Biochemist: The target is a cupin domain-containing protein from Betaproteobacteria: MGGPDYSPVFGGCVEGDRMMVAVMRAPAGKFADLHSHPNEQWIYILEGRLEFHIEDQVQILGPGAVIYIPAEKLHKAGALPDSDCVFFTCKDAASGLHGTKHPE

The starting antibody Fv, numbered sequentially along each of its heavy (HC) and light (LC) chains, is: VH: EVQLQQSGAELVRPGALVKLSCKASGFTFTGYSFHWVKQRPEQGLEWIGRINPLIGLTIYDPKFQGKASITADTSSNTAYLQLSSLTSEDTAVYYCAREENGSPYGALDYWGQGTSVTVSS VL: DIQMTQSPASLSVSVGETVTITCRASENIYNILAWYQQKQGKSPQLLVYAASNLADGVPSRFSGSGSGTQYSLKINSLQSEDFGNYYCQHDFSGNRLTFGGGTKLEIK

Here is the predicted structure of the unmutated complex.
């Protein structure tokens, strides 16, 4: 599975009736553009470190972090330059896989 | 009080298998990942691998693939290191150490007392 | 793979002196570096994390500094309890921890 044009992440996705889950790889040093989507999204970091931006806050989070992205909230994230970030993520299936890129 | 209590010294023969334990207390077990570190006599520190017991994810240094098996039991708050096919090169002190999940720093903020393993013929 | 080169390997000094131990990475490690002290017959103990932050309970005579590929641990006004081994450590993306080779600090 490849990401949309606002995100360089890639990985495998499995879609159930109500939920979709994925294990994704964010390439080192690459950032997704600022975007939003109707889904709530949960992220659990398995490997590497993620620089995460939401609601004017910036955090760097490492393996074992739980990240919650509320529905329709603008966010962007990228792996630190030293390595890829591997993470598990889930969203509801009804709103689709991809969000809406925000013009910066 | 944070504690990582490791199992007692082992004297074993070549080719045998040993399972070391590291019992945690004084903190939430699943809030941390547990690392194993080898130190041969008069030598430096050598990372073996880690486990995140919340999800069961293990990661090993490639050097220890096939040698080490790391597990955890959340019901007893215990991490384990199993070493197989022991040789004299496995004679060392083995430490467990914890790392807070989610931390951006990768630091091991508390270490167990170590378990001495001696492999002799 | 990131190589960590720690120097010196050993150092013989007197109480009251100031000591600097260095750790050099083969590439930028973005301050993801820790320092540990291991006294004879004991387990390692965290001294510094994130290159410059002192761990709880560590005396202020210890300090960490550096950026990029070059990092240092400094011990001001060395005390008798400071003798032992010191290790730097980097965490490559949470999937490979690398220790420096160690520095043995001995009393002169």

Structural biologist: Every structure and binding outcome here is a computational prediction, with no assay behind it.

Biochemist: Should HC Arg50Ile be considered a gain-of-binding variant?

Structural biologist: No, it is predicted to lose binding, so the starting design remains the parent. Neither version can be placed reliably on the target, leaving this CDR-H2 result unexplained.

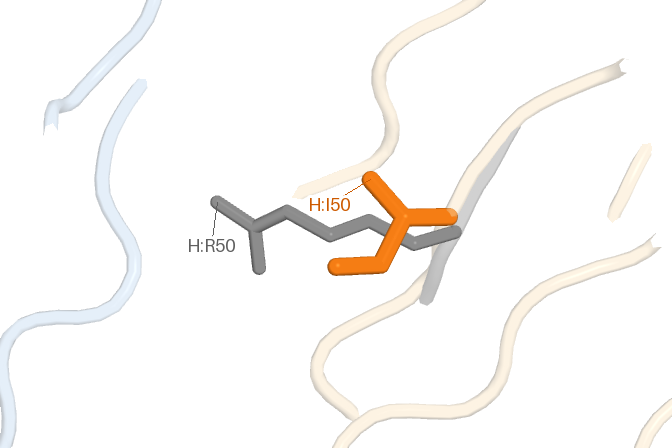
HC Arg50Ile is overlaid with the old side chain gray and the new orange; target residues, elsewhere blue, are too distant to appear. Here and below, any dashes link polar atoms that lie close in one sampled model; only those that persist from model to model count as bonds in the text.

Biochemist: How does LC Ser93Gly change affinity for the target?

Structural biologist: It raises predicted affinity, and this variant becomes the parent. A credible binding mode emerges, with this CDR-L3 glycine hydrogen bonding backbone to backbone with target Gly48. Its flexibility may let the loop settle there.

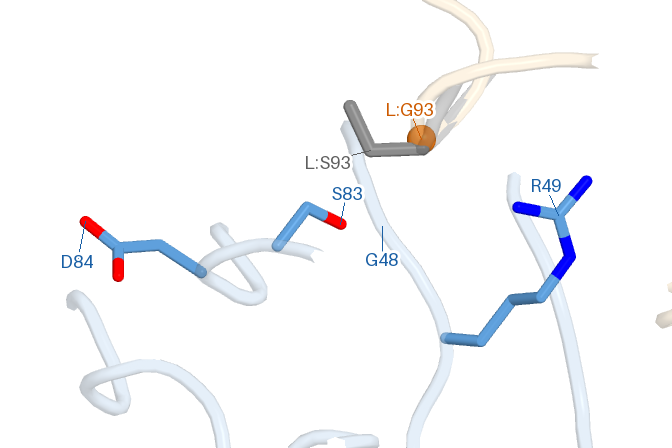
LC Ser93Gly is shown with target Gly48, Arg49, Ser83 and Asp84.

Biochemist: Is HC Asn52Glu likely to be harmful to binding?

Structural biologist: Yes, harm is predicted. Glutamate keeps the CDR-H2 hydrogen bond to target Tyr44 and adds packing against it, but the LC Asp91 backbone loses its hydrogen bond to target Arg49. The extra length or charge may shift the fit.

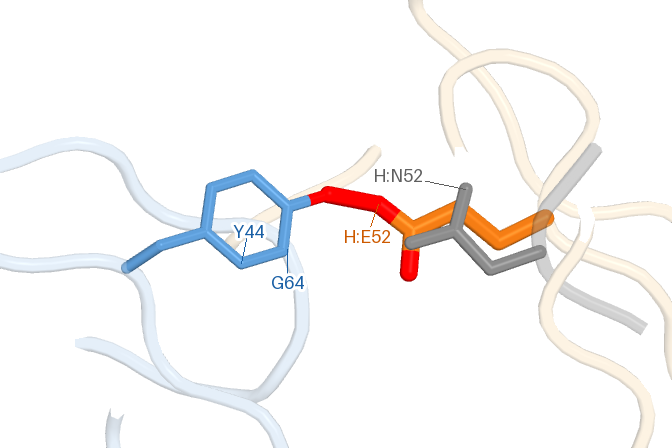
HC Asn52Glu is shown with target Tyr44 and Gly64.

Biochemist: How would LC Ile32Val with LC Phe92Arg change the interaction?

Structural biologist: The modelled interaction stays about as strong, and neither mutation is kept. Valine in CDR-L1 rests against target Arg49 as isoleucine does. Arginine trades phenylalanine's packing against target Asp82 and Ser83 for a hydrogen bond to the Asp82 backbone.

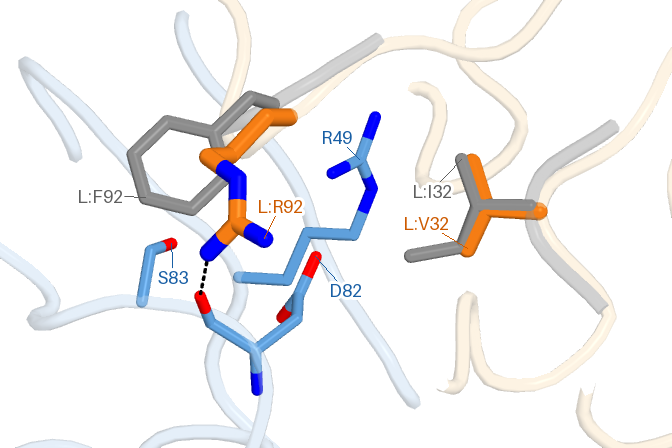
LC Ile32Val and Phe92Arg appear with target Arg49, Asp82 and Ser83.

Biochemist: Is HC Ile55Val harmful or helpful?

Structural biologist: Harmful, by the prediction. Both CDR-H2 side chains lie against target Tyr44, but valine is one carbon smaller and perhaps covers the ring less well.

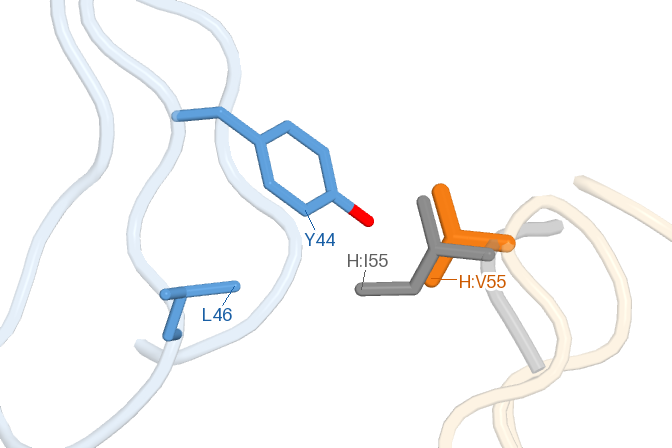
HC Ile55Val is shown with target Tyr44 and Leu46.

Biochemist: Is HC Ile59Leu favourable or unfavourable for binding?

Structural biologist: Unfavourable, as computed. This CDR-H2 isoleucine has no consistent target contact, and leucine only grazes target Glu47. Meanwhile LC Asn95 loses its hydrogen bond to that glutamate and LC Phe92 leaves target Ser83, suggesting an indirect cost.

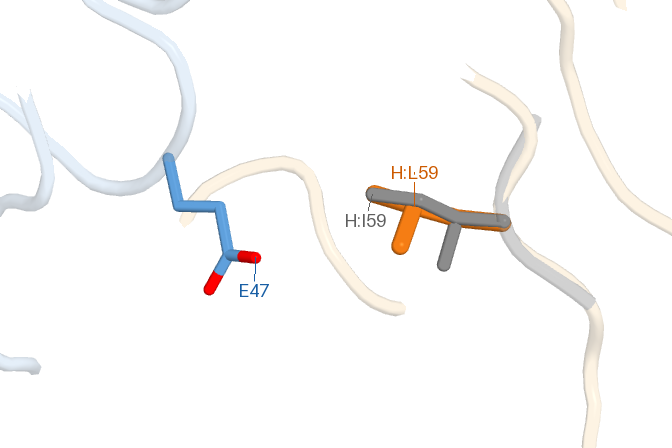
HC Ile59Leu appears beside target Glu47.

Biochemist: Does LC Phe92Met count as a gain-of-binding variant?

Structural biologist: No, it is predicted to be neutral, and phenylalanine stays. Packing against target Asp82 and Ser83 gives way to glancing contact with those residues and target Arg49, so the aromatic ring seems dispensable.

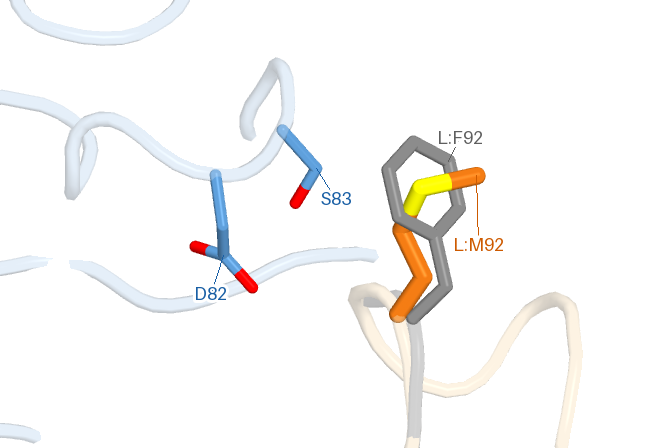
LC Phe92Met is shown with target Asp82 and Ser83.

Biochemist: How does HC Asn101Pro change affinity?

Structural biologist: It lowers predicted affinity sharply. The CDR-H3 asparagine sits against target Gly64, whereas the variant has no dependable binding mode. Proline restricts the backbone and removes its amide hydrogen, which could distort the loop.

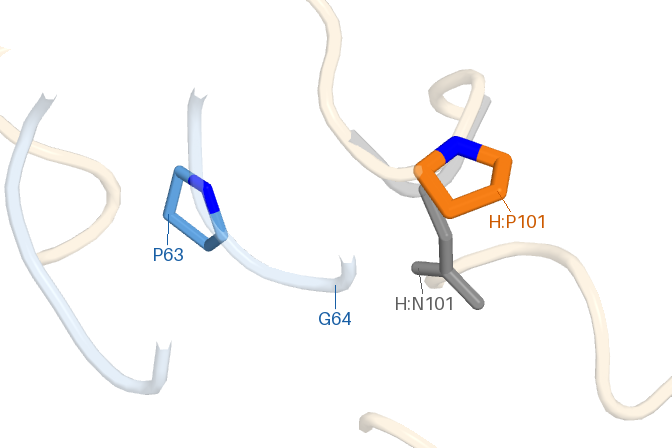
HC Asn101Pro appears with target Pro63 and Gly64.

Biochemist: Is LC Phe92Lys likely to harm binding?

Structural biologist: No, a benefit is predicted, and lysine joins the parent. It replaces packing against target Asp82 and Ser83 with a hydrogen bond to the Asp82 backbone. Positive charge may suit this acidic loop, although arginine makes that bond without a gain. Its different shape or the accompanying LC Ile32Val could be why.

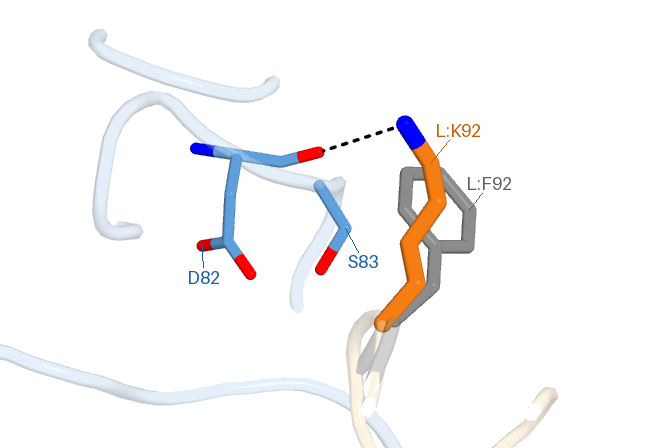
LC Phe92Lys is shown with target Asp82 and Ser83.

Biochemist: How would HC Ile59Lys change the interaction with the target?

Structural biologist: Little change in strength is expected, so the parent stands. Isoleucine now brushes target Glu47, while lysine packs against it and forms a salt bridge. The cost of stripping water from both charges may cancel the attraction.

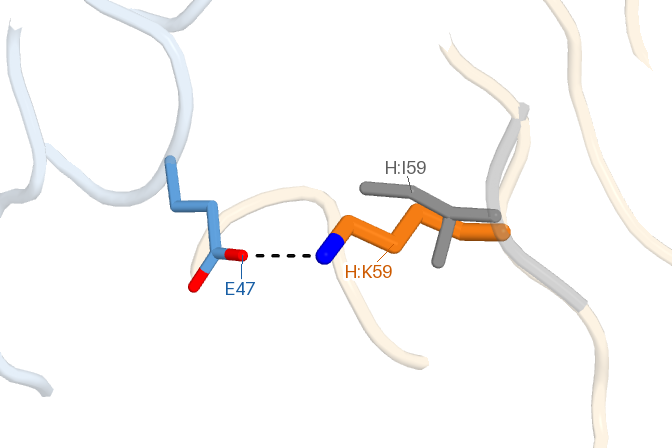
HC Ile59Lys appears beside target Glu47.

Biochemist: Is HC Ile55Asn harmful or helpful?

Structural biologist: Very harmful, in the model. Asparagine swaps packing against target Tyr44 for a hydrogen bond to it. HC Leu54 also loses its packing there, as does HC Pro104 against target Leu61. Taken with valine, this suggests a need for enough hydrophobic bulk.

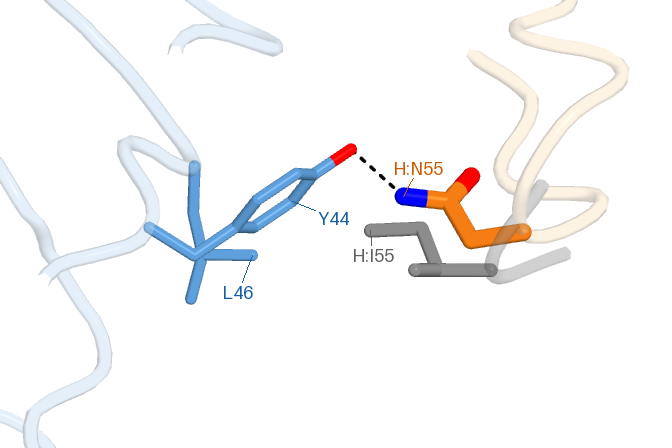
HC Ile55Asn is shown with target Tyr44 and Leu46.

Biochemist: Is HC Leu57Met with LC Tyr30Phe favourable or unfavourable?

Structural biologist: Neither; the pair is computed as neutral and is not kept. Methionine in CDR-H2 presses against target Leu46, which leucine only skims. Phenylalanine in CDR-L1 preserves tyrosine's packing against target Pro81 and Asp82, so that contact seems not to need the hydroxyl.

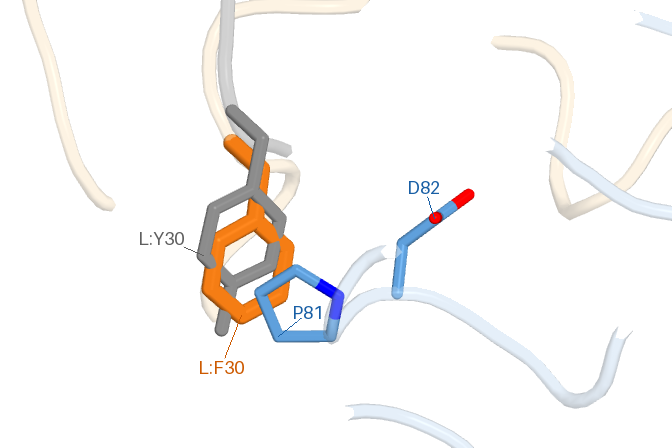
LC Tyr30Phe appears with target Pro81 and Asp82.

Biochemist: Should HC Arg50Leu be considered a gain-of-binding variant?

Structural biologist: No, it loses predicted binding. Arginine lightly touches target Leu46 and Pro63, while leucine holds no lasting contact. HC Pro104 comes off target Leu61, and LC Asn95 loses its hydrogen bond to target Glu47. Since isoleucine also does worse, arginine may support the surrounding loops.

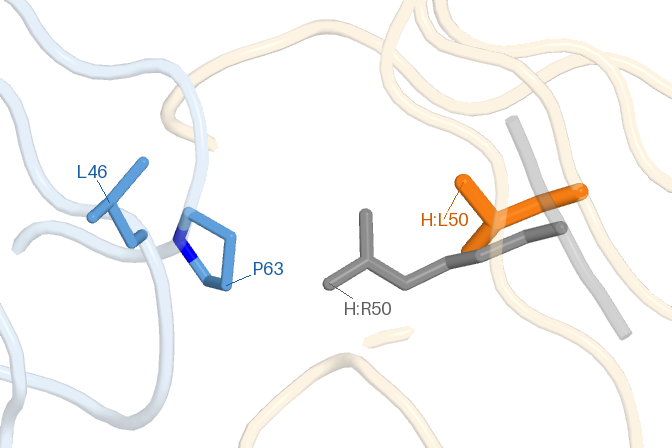
HC Arg50Leu is shown with target Leu46 and Pro63.

Biochemist: What does LC Gly93Gln do to affinity?

Structural biologist: It is expected to lower it. Glutamine retains the backbone hydrogen bond with target Gly48 and adds packing against target Ser83, but LC Asn95 loses both its hydrogen bond and its packing with target Glu47. Accommodating a side chain may displace CDR-L3.

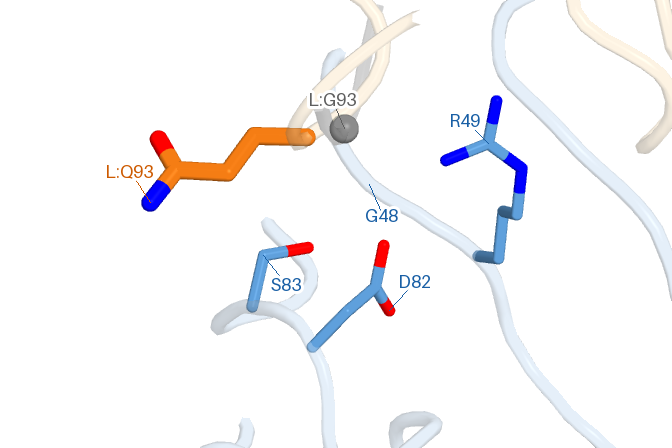
LC Gly93Gln appears with target Gly48, Arg49, Asp82 and Ser83.

Biochemist: Is HC Asn52Leu with HC Asn101Tyr likely to be harmful?

Structural biologist: Yes, the predicted loss is large. In the parent, HC Asn52 hydrogen bonds to target Tyr44 and HC Asn101 lies against target Gly64; the variant cannot be positioned with confidence. Lost polarity or added bulk could be responsible, but the two mutations cannot be separated.

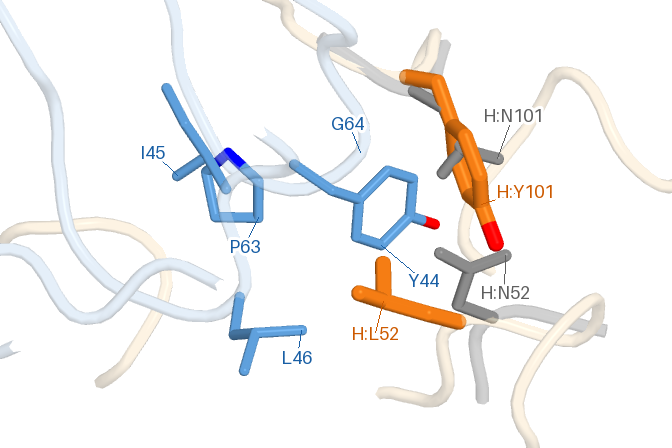
HC Asn52Leu and Asn101Tyr are shown with target Tyr44, Ile45, Leu46, Pro63 and Gly64.

Biochemist: How would LC Gly93Asn change the interaction?

Structural biologist: It would weaken it, the model suggests. Again the backbone bond with target Gly48 survives and packing against target Ser83 appears, but now LC Lys92 loses its hydrogen bond to the target Asp82 backbone. Serine, glutamine and asparagine all trail glycine, consistent with a loop that fits best without a side chain here.

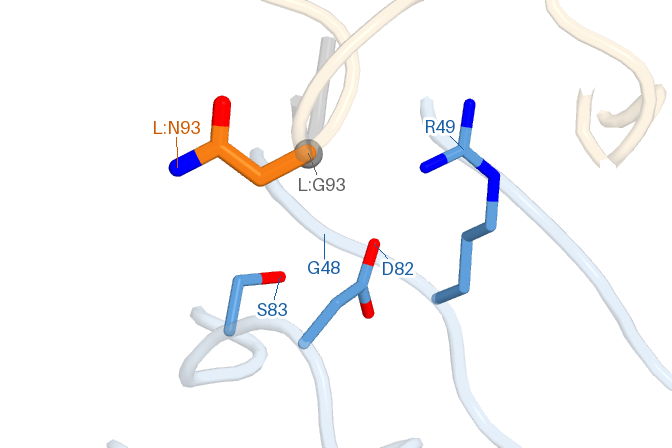
LC Gly93Asn appears with target Gly48, Arg49, Asp82 and Ser83.

Biochemist: Is HC Ile59His with LC Ile32Trp harmful or helpful?

Structural biologist: Helpful, by the prediction, and both enter the parent. Histidine packs against and hydrogen bonds to target Glu47, which isoleucine hardly reaches. Tryptophan keeps the contact with target Arg49 and spreads its broad ring onto target Ile60, Leu80 and Asp82. HC Pro104 gains packing against target Arg49, while LC Asp91 loses its salt bridge to it. Fuller surface coverage may explain the gain, though neither mutation can be credited alone.

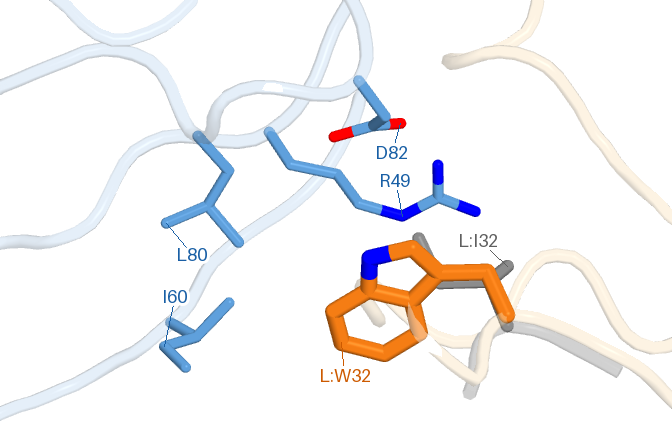
LC Ile32Trp is shown with target Arg49, Ile60, Leu80 and Asp82.

Biochemist: Is HC Gly102Tyr favourable or unfavourable for binding?

Structural biologist: Strongly unfavourable, as computed. This CDR-H3 glycine hydrogen bonds backbone to backbone with target Gly62 and Pro63, and with tyrosine no reliable binding mode remains. Such a close approach probably leaves no room for a ring.

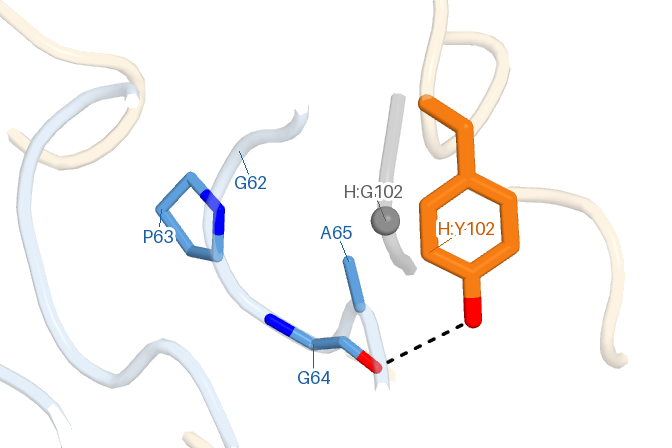
HC Gly102Tyr appears with target Gly62, Pro63, Gly64 and Ala65.

Biochemist: Which design is best overall?

Structural biologist: The one combining HC Ile59His with LC Ile32Trp, Phe92Lys and Ser93Gly. Its predicted binding is far better than that of the starting design, with moderate confidence in the interface. Its sequence is: VH: EVQLQQSGAELVRPGALVKLSCKASGFTFTGYSFHWVKQRPEQGLEWIGRINPLIGLTHYDPKFQGKASITADTSSNTAYLQLSSLTSEDTAVYYCAREENGSPYGALDYWGQGTSVTVSS VL: DIQMTQSPASLSVSVGETVTITCRASENIYNWLAWYQQKQGKSPQLLVYAASNLADGVPSRFSGSGSGTQYSLKINSLQSEDFGNYYCQHDKGGNRLTFGGGTKLEIK

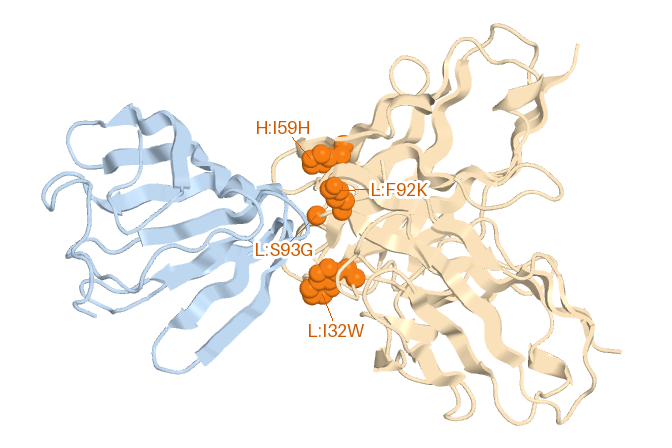
The final complex shows the target in pale blue and the binder in pale orange, with side chains changed from the start as orange spheres.

Biochemist: What does this target want from a binder?

Structural biologist: The predictions favour close backbone contact through glycines, with LC Gly93 meeting target Gly48 and HC Gly102 meeting target Gly62 and Pro63. Alongside, HC Asn101 rests against target Gly64, and HC Pro104 covers target Arg49, Ile60 and Leu61. Target Tyr44 takes a hydrogen bond from the small, neutral HC Asn52 and hydrophobic packing from HC Leu54 and Ile55, while HC Leu57 meets target Leu46.

The favoured design also gives target Glu47 polar partners, HC His59 and LC Asn95, and sets the aromatic LC Tyr30 and Trp32 against the target loop around Asp82. Lysine does best of the residues tried at LC position 92, although in the final model it packs against target Ser83 without its earlier hydrogen bond.

The predictions argue against side chains at either glycine, proline at HC position 101, glutamate at HC position 52, a smaller or polar residue at HC position 55, and aliphatic replacements for HC Arg50. They also caution against adding a local contact at the expense of neighbouring ones, especially the bond from LC Asn95 to target Glu47.